Design review of a minibinder against the cobalamin biosynthesis protein CbiX

The target is CbiX from Campylobacterales, possibly a single domain of it: MSKKIAVVLIAHGSKRSESNEEFIRLVKKVKEEDTHFCAVEFAFLELAKPSIEDSIDKLHQMKMDEVYLYPYFLNSGKHVAVDIPKIAREMQLGIEDMKIEVLKHFGESQSIAKIISHDLKSLSFLKLN

The starting design is a helical minibinder of 63 residues: NLTLEEQPIAITAQLPRMRRAVGEGDRAAAGRAFARLYKVLSKSASQETLDRITREFEEIMAQ

Co-folded model of the target and the binder:
């Protein structure tokens, strides 16, 4: 059988539930895309459930072979550079039959400049009939 | 196998998670976390370490 691969999109989390719900809706849209992942989950670093650890536990229960953590952050601050990798390392020490790997964060995507440029091109400057 | 340096790191990462799970009413999650930790540690940890984490887990489950 092929390897069972899952991804967890990670947001900071917010006391403002509307912010968390926007993220959850995005993750559902990502799940609906044509991907090869067995599962596409979400997690929050702080202030909301599930935690990163909760999502890893769930995926381990589901017998995933590999889990990739995708930080949904624009910049590589302390959370991206330190906190999330530390959680991944510590969880990995307690789990031997599932690989946990941290991906480059969303803001490092090669597509970001194209997305921004595309959205800005919707401004119809100087276009005449 | 965990090294002697890695053993306390794994323990200090997992015990608080077990306590949180029990406090949230999810004793099954605590049990799964303990079983995983024990399996990994049993490959290289001393019996003293295994007995200690088992006592810690039993105390967590008794709350």
């Amino acid at each position: 059988m092929s390897k069972k691969i899952a991804v967890v999109l990670i947001a900071h989390g917010s006391k403002r539930s509307e912010s968390n719900e926007e993220f959850i809706r995005l993750v559902k849209k990502v799940k609906e895309e044509d991907t090869h992942f067995c599962a596409v989950e979400f997690a929050f670093l702080e202030l909301a459930k599930p935690s990163i650890e909760d999502s890893i536990d769930k995926l381990h229960q589901m017998k995933m072979d590999e889990v990739y953590l995708y930080p949904y952050f624009l910049n590589s601050g302390k959370h991206v550079a330190v906190d999330i990798p530390k959680i991944a390392r510590e969880m990995q020490l307690g789990i031997e039959d599932m690989k946990i790997e941290v991906l480059k964060h969303f803001g490092e995507s090669q597509s970001i400049a194209k997305i921004i440029s595309h959205d800005l091109k919707s401004l119809s400057f100087l276009k005449l009939n | 196998n965990l090294t002697l340096e890695e053993q306390p790191i794994a323990i200090t990462a997992q015990l608080p998670r077990m306590r949180r799970a029990v406090g949230e009413g999810d004793r099954a999650a605590a049990g799964r976390a303990f079983a995983r930790l024990y399996k990994v540690l049993s490959k290289s940890a001393s019996q003293e370490t295994l007995d200690r984490i088992t006592r810690e887990f039993e105390e967590i489950m008794a709350q």

The site on the target has an acidic side and a more hydrophobic side. Target residues E53, D54 and D57 cluster on a helix, with H60 and Q61 further along and K49 in a nearby loop. Another target helix carries E90, L93 and G94, and leads into a loop containing I95 and E96.

In the starting design, binder L2, E6, I9 and A10 gather around target L93, and binder A13 rests on target E90. Further along the binder's first helix, R17 faces the acidic cluster and E24 pairs with target K49. The second helix presents R32 and R36 to target D57, and K39, V40 and K43 to target E96.

All structures here are computed models, and every binding outcome is a prediction drawn from them, with nothing measured. Each variant is made from the best design so far, called the parent, and is compared with it.

The first variant is K39V/E58A. Binder K39, in the second helix, lies against target E96 and forms a salt bridge with it, while binder E58, in the third helix, has no lasting contact with the target. The variant scores below the starting design, which remains the parent. The model cannot place it reliably on the target. Valine cannot pair with a carboxylate, so losing the bridge is a plausible cause, although the two swaps are not tested apart.

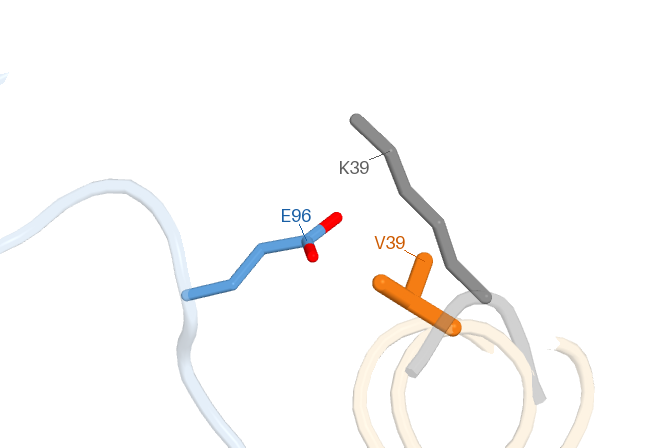
K39V near target E96, overlaid on the parent's pose, with the old side chain in gray, the new one in orange and target residues in blue. These views use one predicted model apiece and draw its polar contacts as dashes; the description keeps to bonds found in a majority of the models.

R17Y changes a first-helix arginine that forms salt bridges with target D54 and D57, lies against E53 and D57, and hydrogen-bonds to the backbone of E53. This variant is predicted to bind more tightly and becomes the parent. The tyrosine rests on target E53 and hydrogen-bonds to D54. Elsewhere, binder Q14 gains a hydrogen bond to the backbone of target E90, and binder R20 gains a salt bridge with target E53. Against that, binder R32 loses its hydrogen bond to target Q61, and binder E24 comes near the like charge of target D54. A ring may seat the helix better than arginine does, even on an acidic surface.

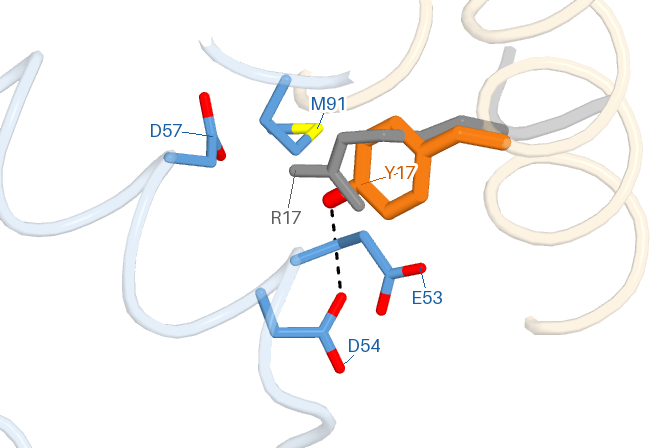
R17Y with target E53, D54, D57 and M91.

Y17D/A29V replaces that tyrosine, with its contacts to target E53 and D54, along with a second-helix alanine that only grazes target D57. The result is far inferior by the score and is dropped. No dependable bound arrangement emerges. Aspartate removes the ring and brings a negative charge to three target carboxylates, so repulsion is a likely explanation, though the valine may contribute.

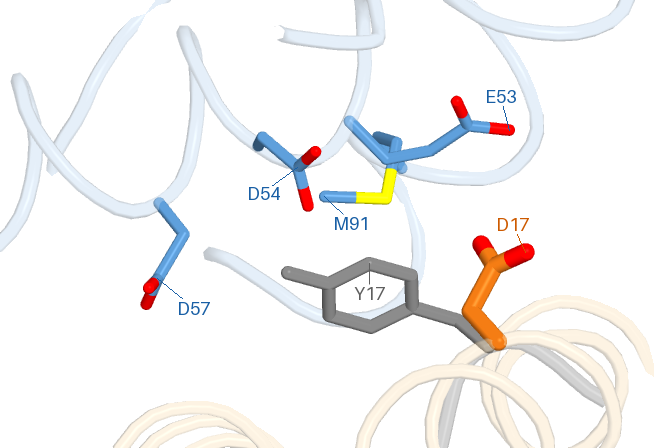
Y17D overlaid on the parent's pose, with target E53, D54, D57 and M91.

A10S adds a hydroxyl to a first-helix alanine that, in this parent, makes only glancing contact with target L93. Predicted binding is much weaker, so alanine stays. The variant's position on the target is uncertain. So light a contact hardly explains so large an effect, but a polar group may be poorly accommodated beside the leucine, and serine also favors a helix less than alanine does.

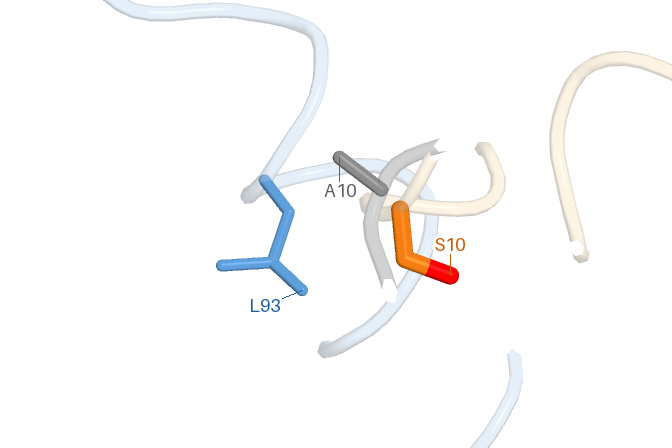
A10S overlaid on the parent's pose, beside target L93.

E24K reverses the charge of a binder glutamate that touches target K49 and forms a salt bridge with it, while sitting close to target D54. The variant scores about level with the parent and is not carried forward. The lysine bridges to D54 instead, and new contacts appear between binder Q14 and target G94 and between binder V40 and target I95. With both charges within reach, this position seems to trade one partner for another.

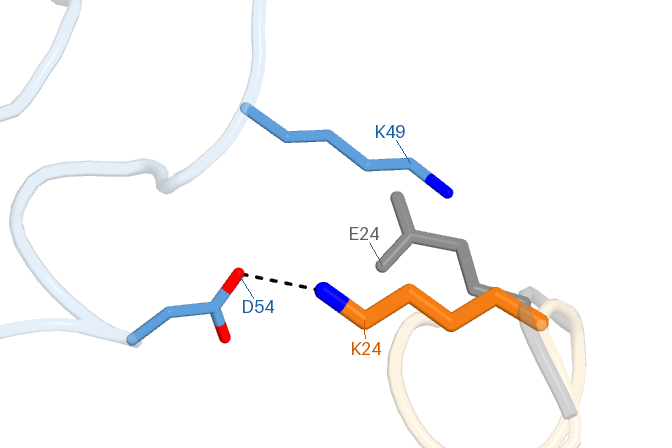
E24K with target K49 and D54.

Q14K/R36K alters both contact helices. Binder Q14 hydrogen-bonds to the backbone of target E90, and binder R36 pairs with target D57 while lying against H60 and I95. The variant scores far below the parent and is set aside, with no trustworthy model of its complex. Lysine keeps the charge at position 36 but lacks arginine's broad, flat end group, which may be needed to touch all three partners. Losing the glutamine's hydrogen bond could matter as well.

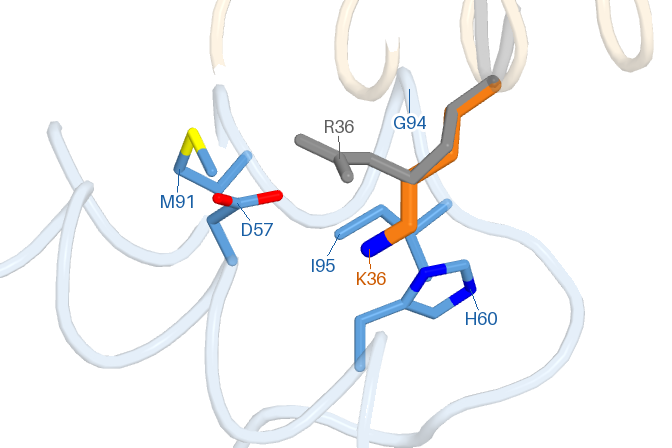
R36K overlaid on the parent's pose, with target D57, H60, M91, G94 and I95.

A29K puts a long, positive side chain in place of the second-helix alanine that brushes target D57. It is superior by the score, and the parent now carries R17Y/A29K. The lysine forms a salt bridge with target D54, while binder Q14 settles against target G94 and binder V40 against target I95. Those last two contacts also appear with E24K, which brings no gain, so the added bridge is the likelier source of the benefit.

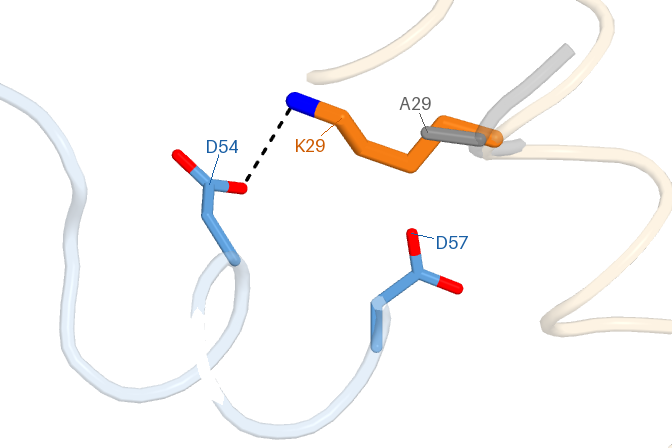
A29K with target D54 and D57.

V40D changes a second-helix valine that now nestles against target G94, I95 and E96. The variant is predicted to bind far more weakly, and valine is kept. The model finds no convincing placement for it. Aspartate probably does harm in two ways, by removing a nonpolar surface from beside target I95 and by setting a negative charge next to target E96.

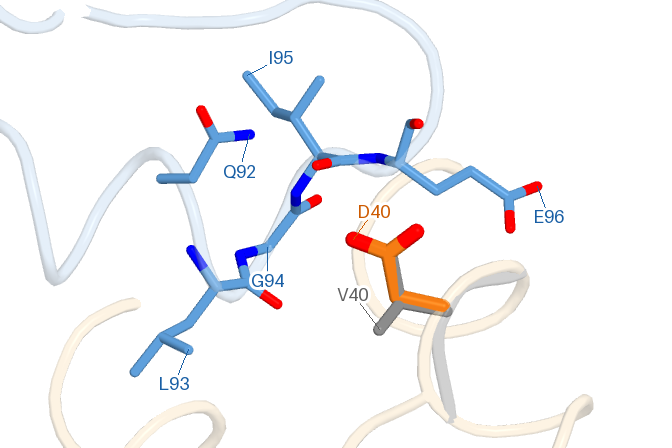
V40D overlaid on the parent's pose, with target Q92, L93, G94, I95 and E96.

E24H/K29R involves two salt bridges, from binder E24 to target K49 and from binder K29 to target D54. It scores far below the parent, which is retained. The complex is too uncertain for new contacts to be read. Histidine would give up the first bridge, and arginine might fit the second less well despite keeping the charge, but the known contacts do not account for the size of the drop.

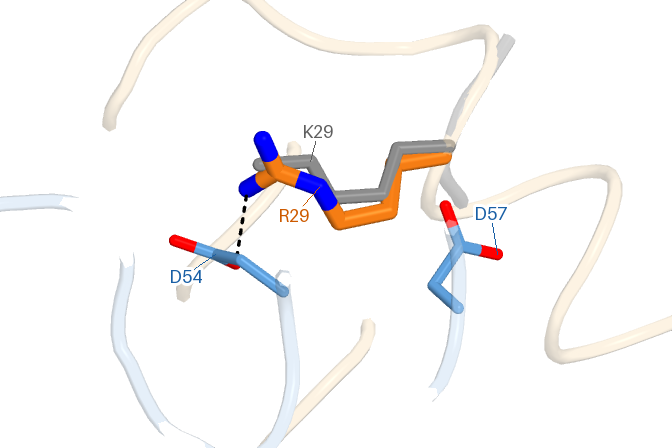
K29R with target D54 and D57.

E6Q/R20K makes two conservative swaps in the first helix, where E6 lies against target L93 and R20 by now only skims target E53. Predicted binding is essentially unchanged, and so the parent stands. Binder Q6 still rests on L93, and K20 has no persistent contact. Position 6 appears to contribute through its shape more than its charge, and position 20 seems to have little to lose.

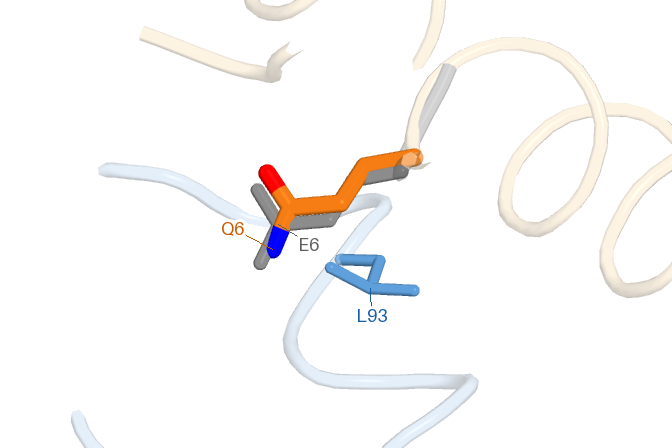
E6Q beside target L93.

K29M exchanges the binder lysine that pairs with target D54 for an uncharged side chain of similar length. The variant is inferior by the score, so lysine remains. Methionine lies against target D54 and D57, and binder Y17 gains a hydrogen bond to the backbone of target E53. These contacts apparently do not make up for the salt bridge, which suggests that the lysine's charge matters beyond its reach.

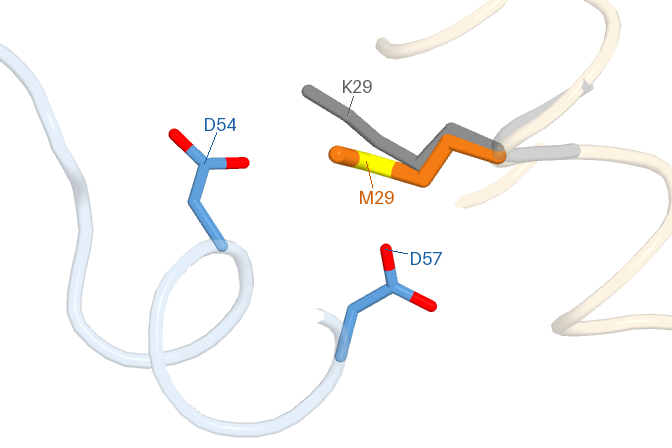
K29M with target D54 and D57.

In Y17H/K43Y, the outgoing tyrosine touches target E53 and hydrogen-bonds to D54, and the outgoing second-helix lysine pairs with target E96. Binding is predicted to be far weaker, and neither swap is kept. The model does not settle on a bound position. Histidine's smaller, more polar ring may cover E53 poorly, and tyrosine at 43 cannot form a salt bridge. Either or both could be responsible.

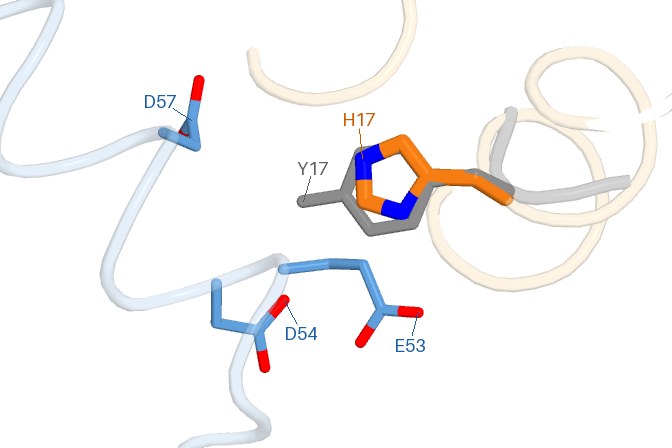
Y17H overlaid on the parent's pose, with target E53, D54 and D57.

R32I replaces a second-helix arginine that forms a salt bridge with target D57 and leans on Q61. This single swap scores far below the parent and is discarded. It yields no reliable complex. Isoleucine is short, branched and uncharged, so it probably can neither reach these polar partners well nor complement the acidic cluster.

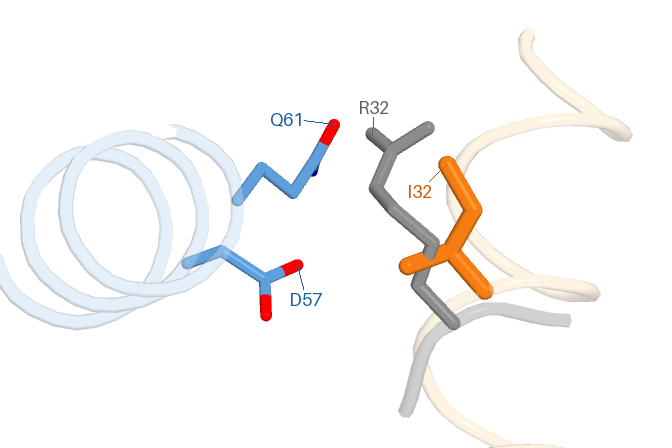
R32I with target D57 and Q61.

A10K/V40Y enlarges two small binder residues, A10 against target L93 and V40 against target G94, I95 and E96. The variant is far inferior by the score, leaving the parent in place. K10 makes no stable contact, Y40 lies on target L93 instead of valine's partners, and binder R36 picks up target G94. The first helix loses the contact of I9 with target L93, and those of A13 and Q14 with target E90. Added bulk seems to push that helix off the surface, though the effect cannot be assigned to one swap.

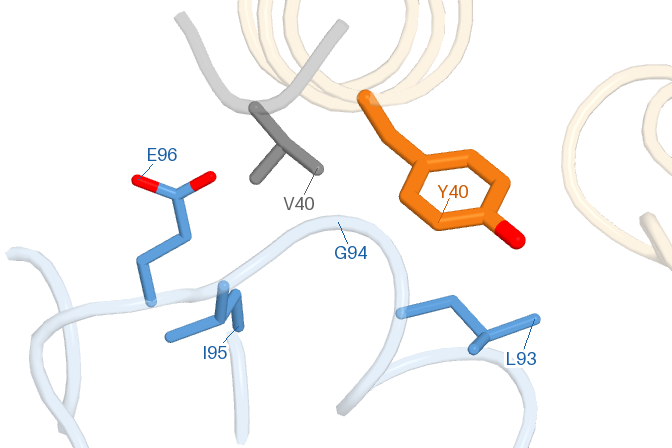
V40Y with target L93, G94, I95 and E96.

K29E/R36M changes the binder lysine paired with target D54 and the binder arginine that pairs with target D57 and touches H60 and I95. It is predicted to bind much more weakly and goes no further. Its placement on the target is unresolved. Together the swaps remove two positive charges and add a negative one opposite the acidic cluster, which likely turns local attraction into repulsion.

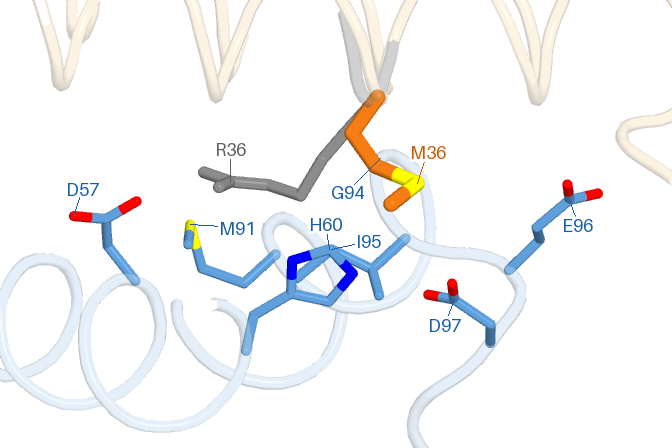
R36M overlaid on the parent's pose, with target residues including D57, H60 and I95.

P16K/Y17F changes neighbors in the first helix. Binder P16 has no regular contact with the target, while Y17 rests on target E53 and hydrogen-bonds to D54. The variant scores far above the parent and takes its place. F17 lies against target E53 and D57, without the hydrogen bond, and K16 makes no lasting contact. These contacts do little to explain so large a gain. Proline disrupts helical hydrogen bonding, so its removal may steady the helix, and lysine's charge may suit the acidic surface from a distance.

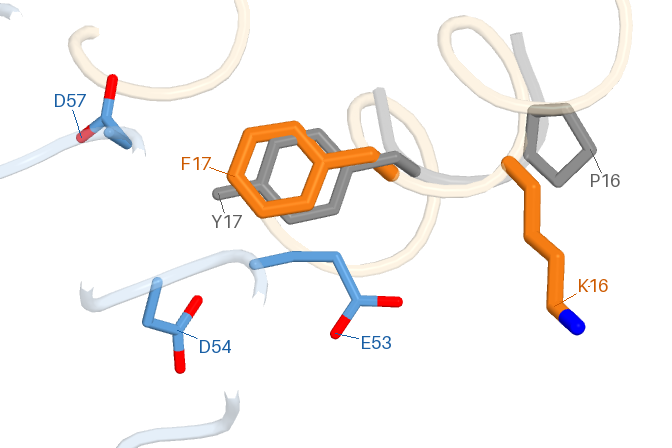
P16K/Y17F with target E53, D54 and D57.

L2E replaces a leucine in the binder's opening loop that sits against target L93. Predicted binding is far weaker, and leucine is retained. The glutamate finds no steady partner and the binder shifts, so that E6, I9 and A10 all lose target L93. New contacts from binder F17, R32 and R36 to target D54, Q61 and G94, respectively, do not compensate. Binder L2 probably helps hold the whole hydrophobic cluster together.

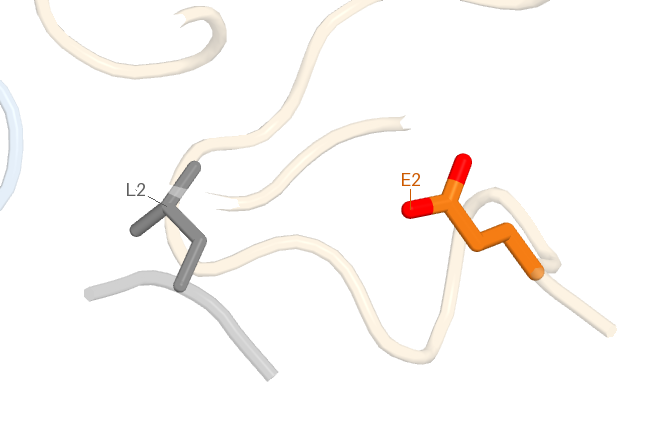
L2E with the parent overlaid on the variant's pose and no target residue near enough to draw.

F17Y/D51N restores the hydroxyl to the ring that lies on target E53 and D57, and changes a third-helix aspartate with no consistent target contact. The variant scores about the same as the parent and is not adopted. Y17 again touches target E53 and hydrogen-bonds to D54, binder K29 adds a close contact with D54, and N51 stays out of the interface. Unless D51N masks a difference, the two rings are about equivalent, which points to P16K as the main source of the gain in P16K/Y17F.

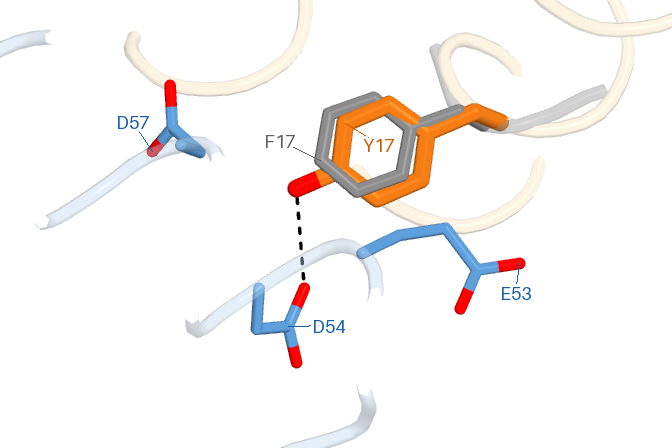
F17Y with target E53, D54 and D57.

N1G removes the side chain of the binder's first residue, which has no sustained contact with the target. Predicted binding hardly changes, and the parent is kept. Glycine makes no steady contact either, as expected for a chain end outside the interface.

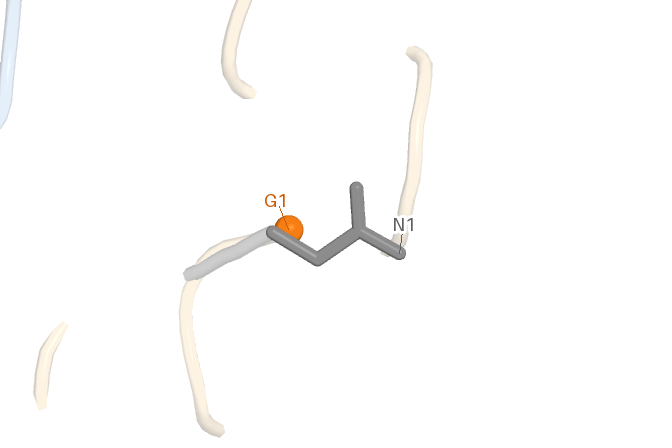
N1G, with no target residue near enough to draw.

The best design overall carries P16K/R17F/A29K. It is predicted to bind far more tightly than the starting design, and its interface is modeled with confidence. Its sequence is: NLTLEEQPIAITAQLKFMRRAVGEGDRAKAGRAFARLYKVLSKSASQETLDRITREFEEIMAQ

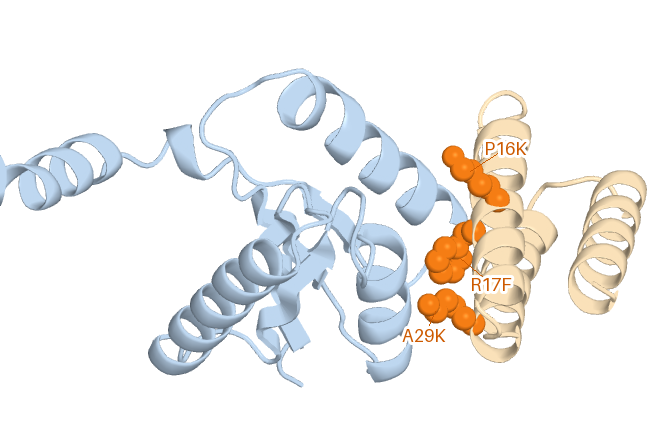
The whole final complex, with the target in pale blue, the binder in pale orange and the side chains that differ from the start as orange spheres.

The predictions favor a binder that surrounds target L93 with close-fitting, largely nonpolar surface. Binder L2, I9 and A10 supply it, helped by glutamate or glutamine at 6, while A13 and Q14 hold target E90 and a compact V40 covers target G94, I95 and E96. Acidic residues at 2 or 40 and serine at 10 are strongly disfavored, as is enlarging 10 and 40 together.

Along the second helix, the predictions favor positive side chains matched to the target's acids: binder K29 for target D54, R32 and R36 for target D57, and K39 and K43 for target E96. Single swaps support this at 29 and 32, while the evidence at 36, 39 and 43 comes only from paired swaps. Lysine and arginine should not be assumed interchangeable on this face, whereas position 24 in the first helix takes either charge in the parent where that is tested.

At binder position 17, the predictions favor phenylalanine or tyrosine lying on target E53, and variants carrying arginine, aspartate or histidine there score lower. Beside it, lysine appears preferable to proline at 16, which suggests that a residue can matter to predicted binding without steadily touching the target.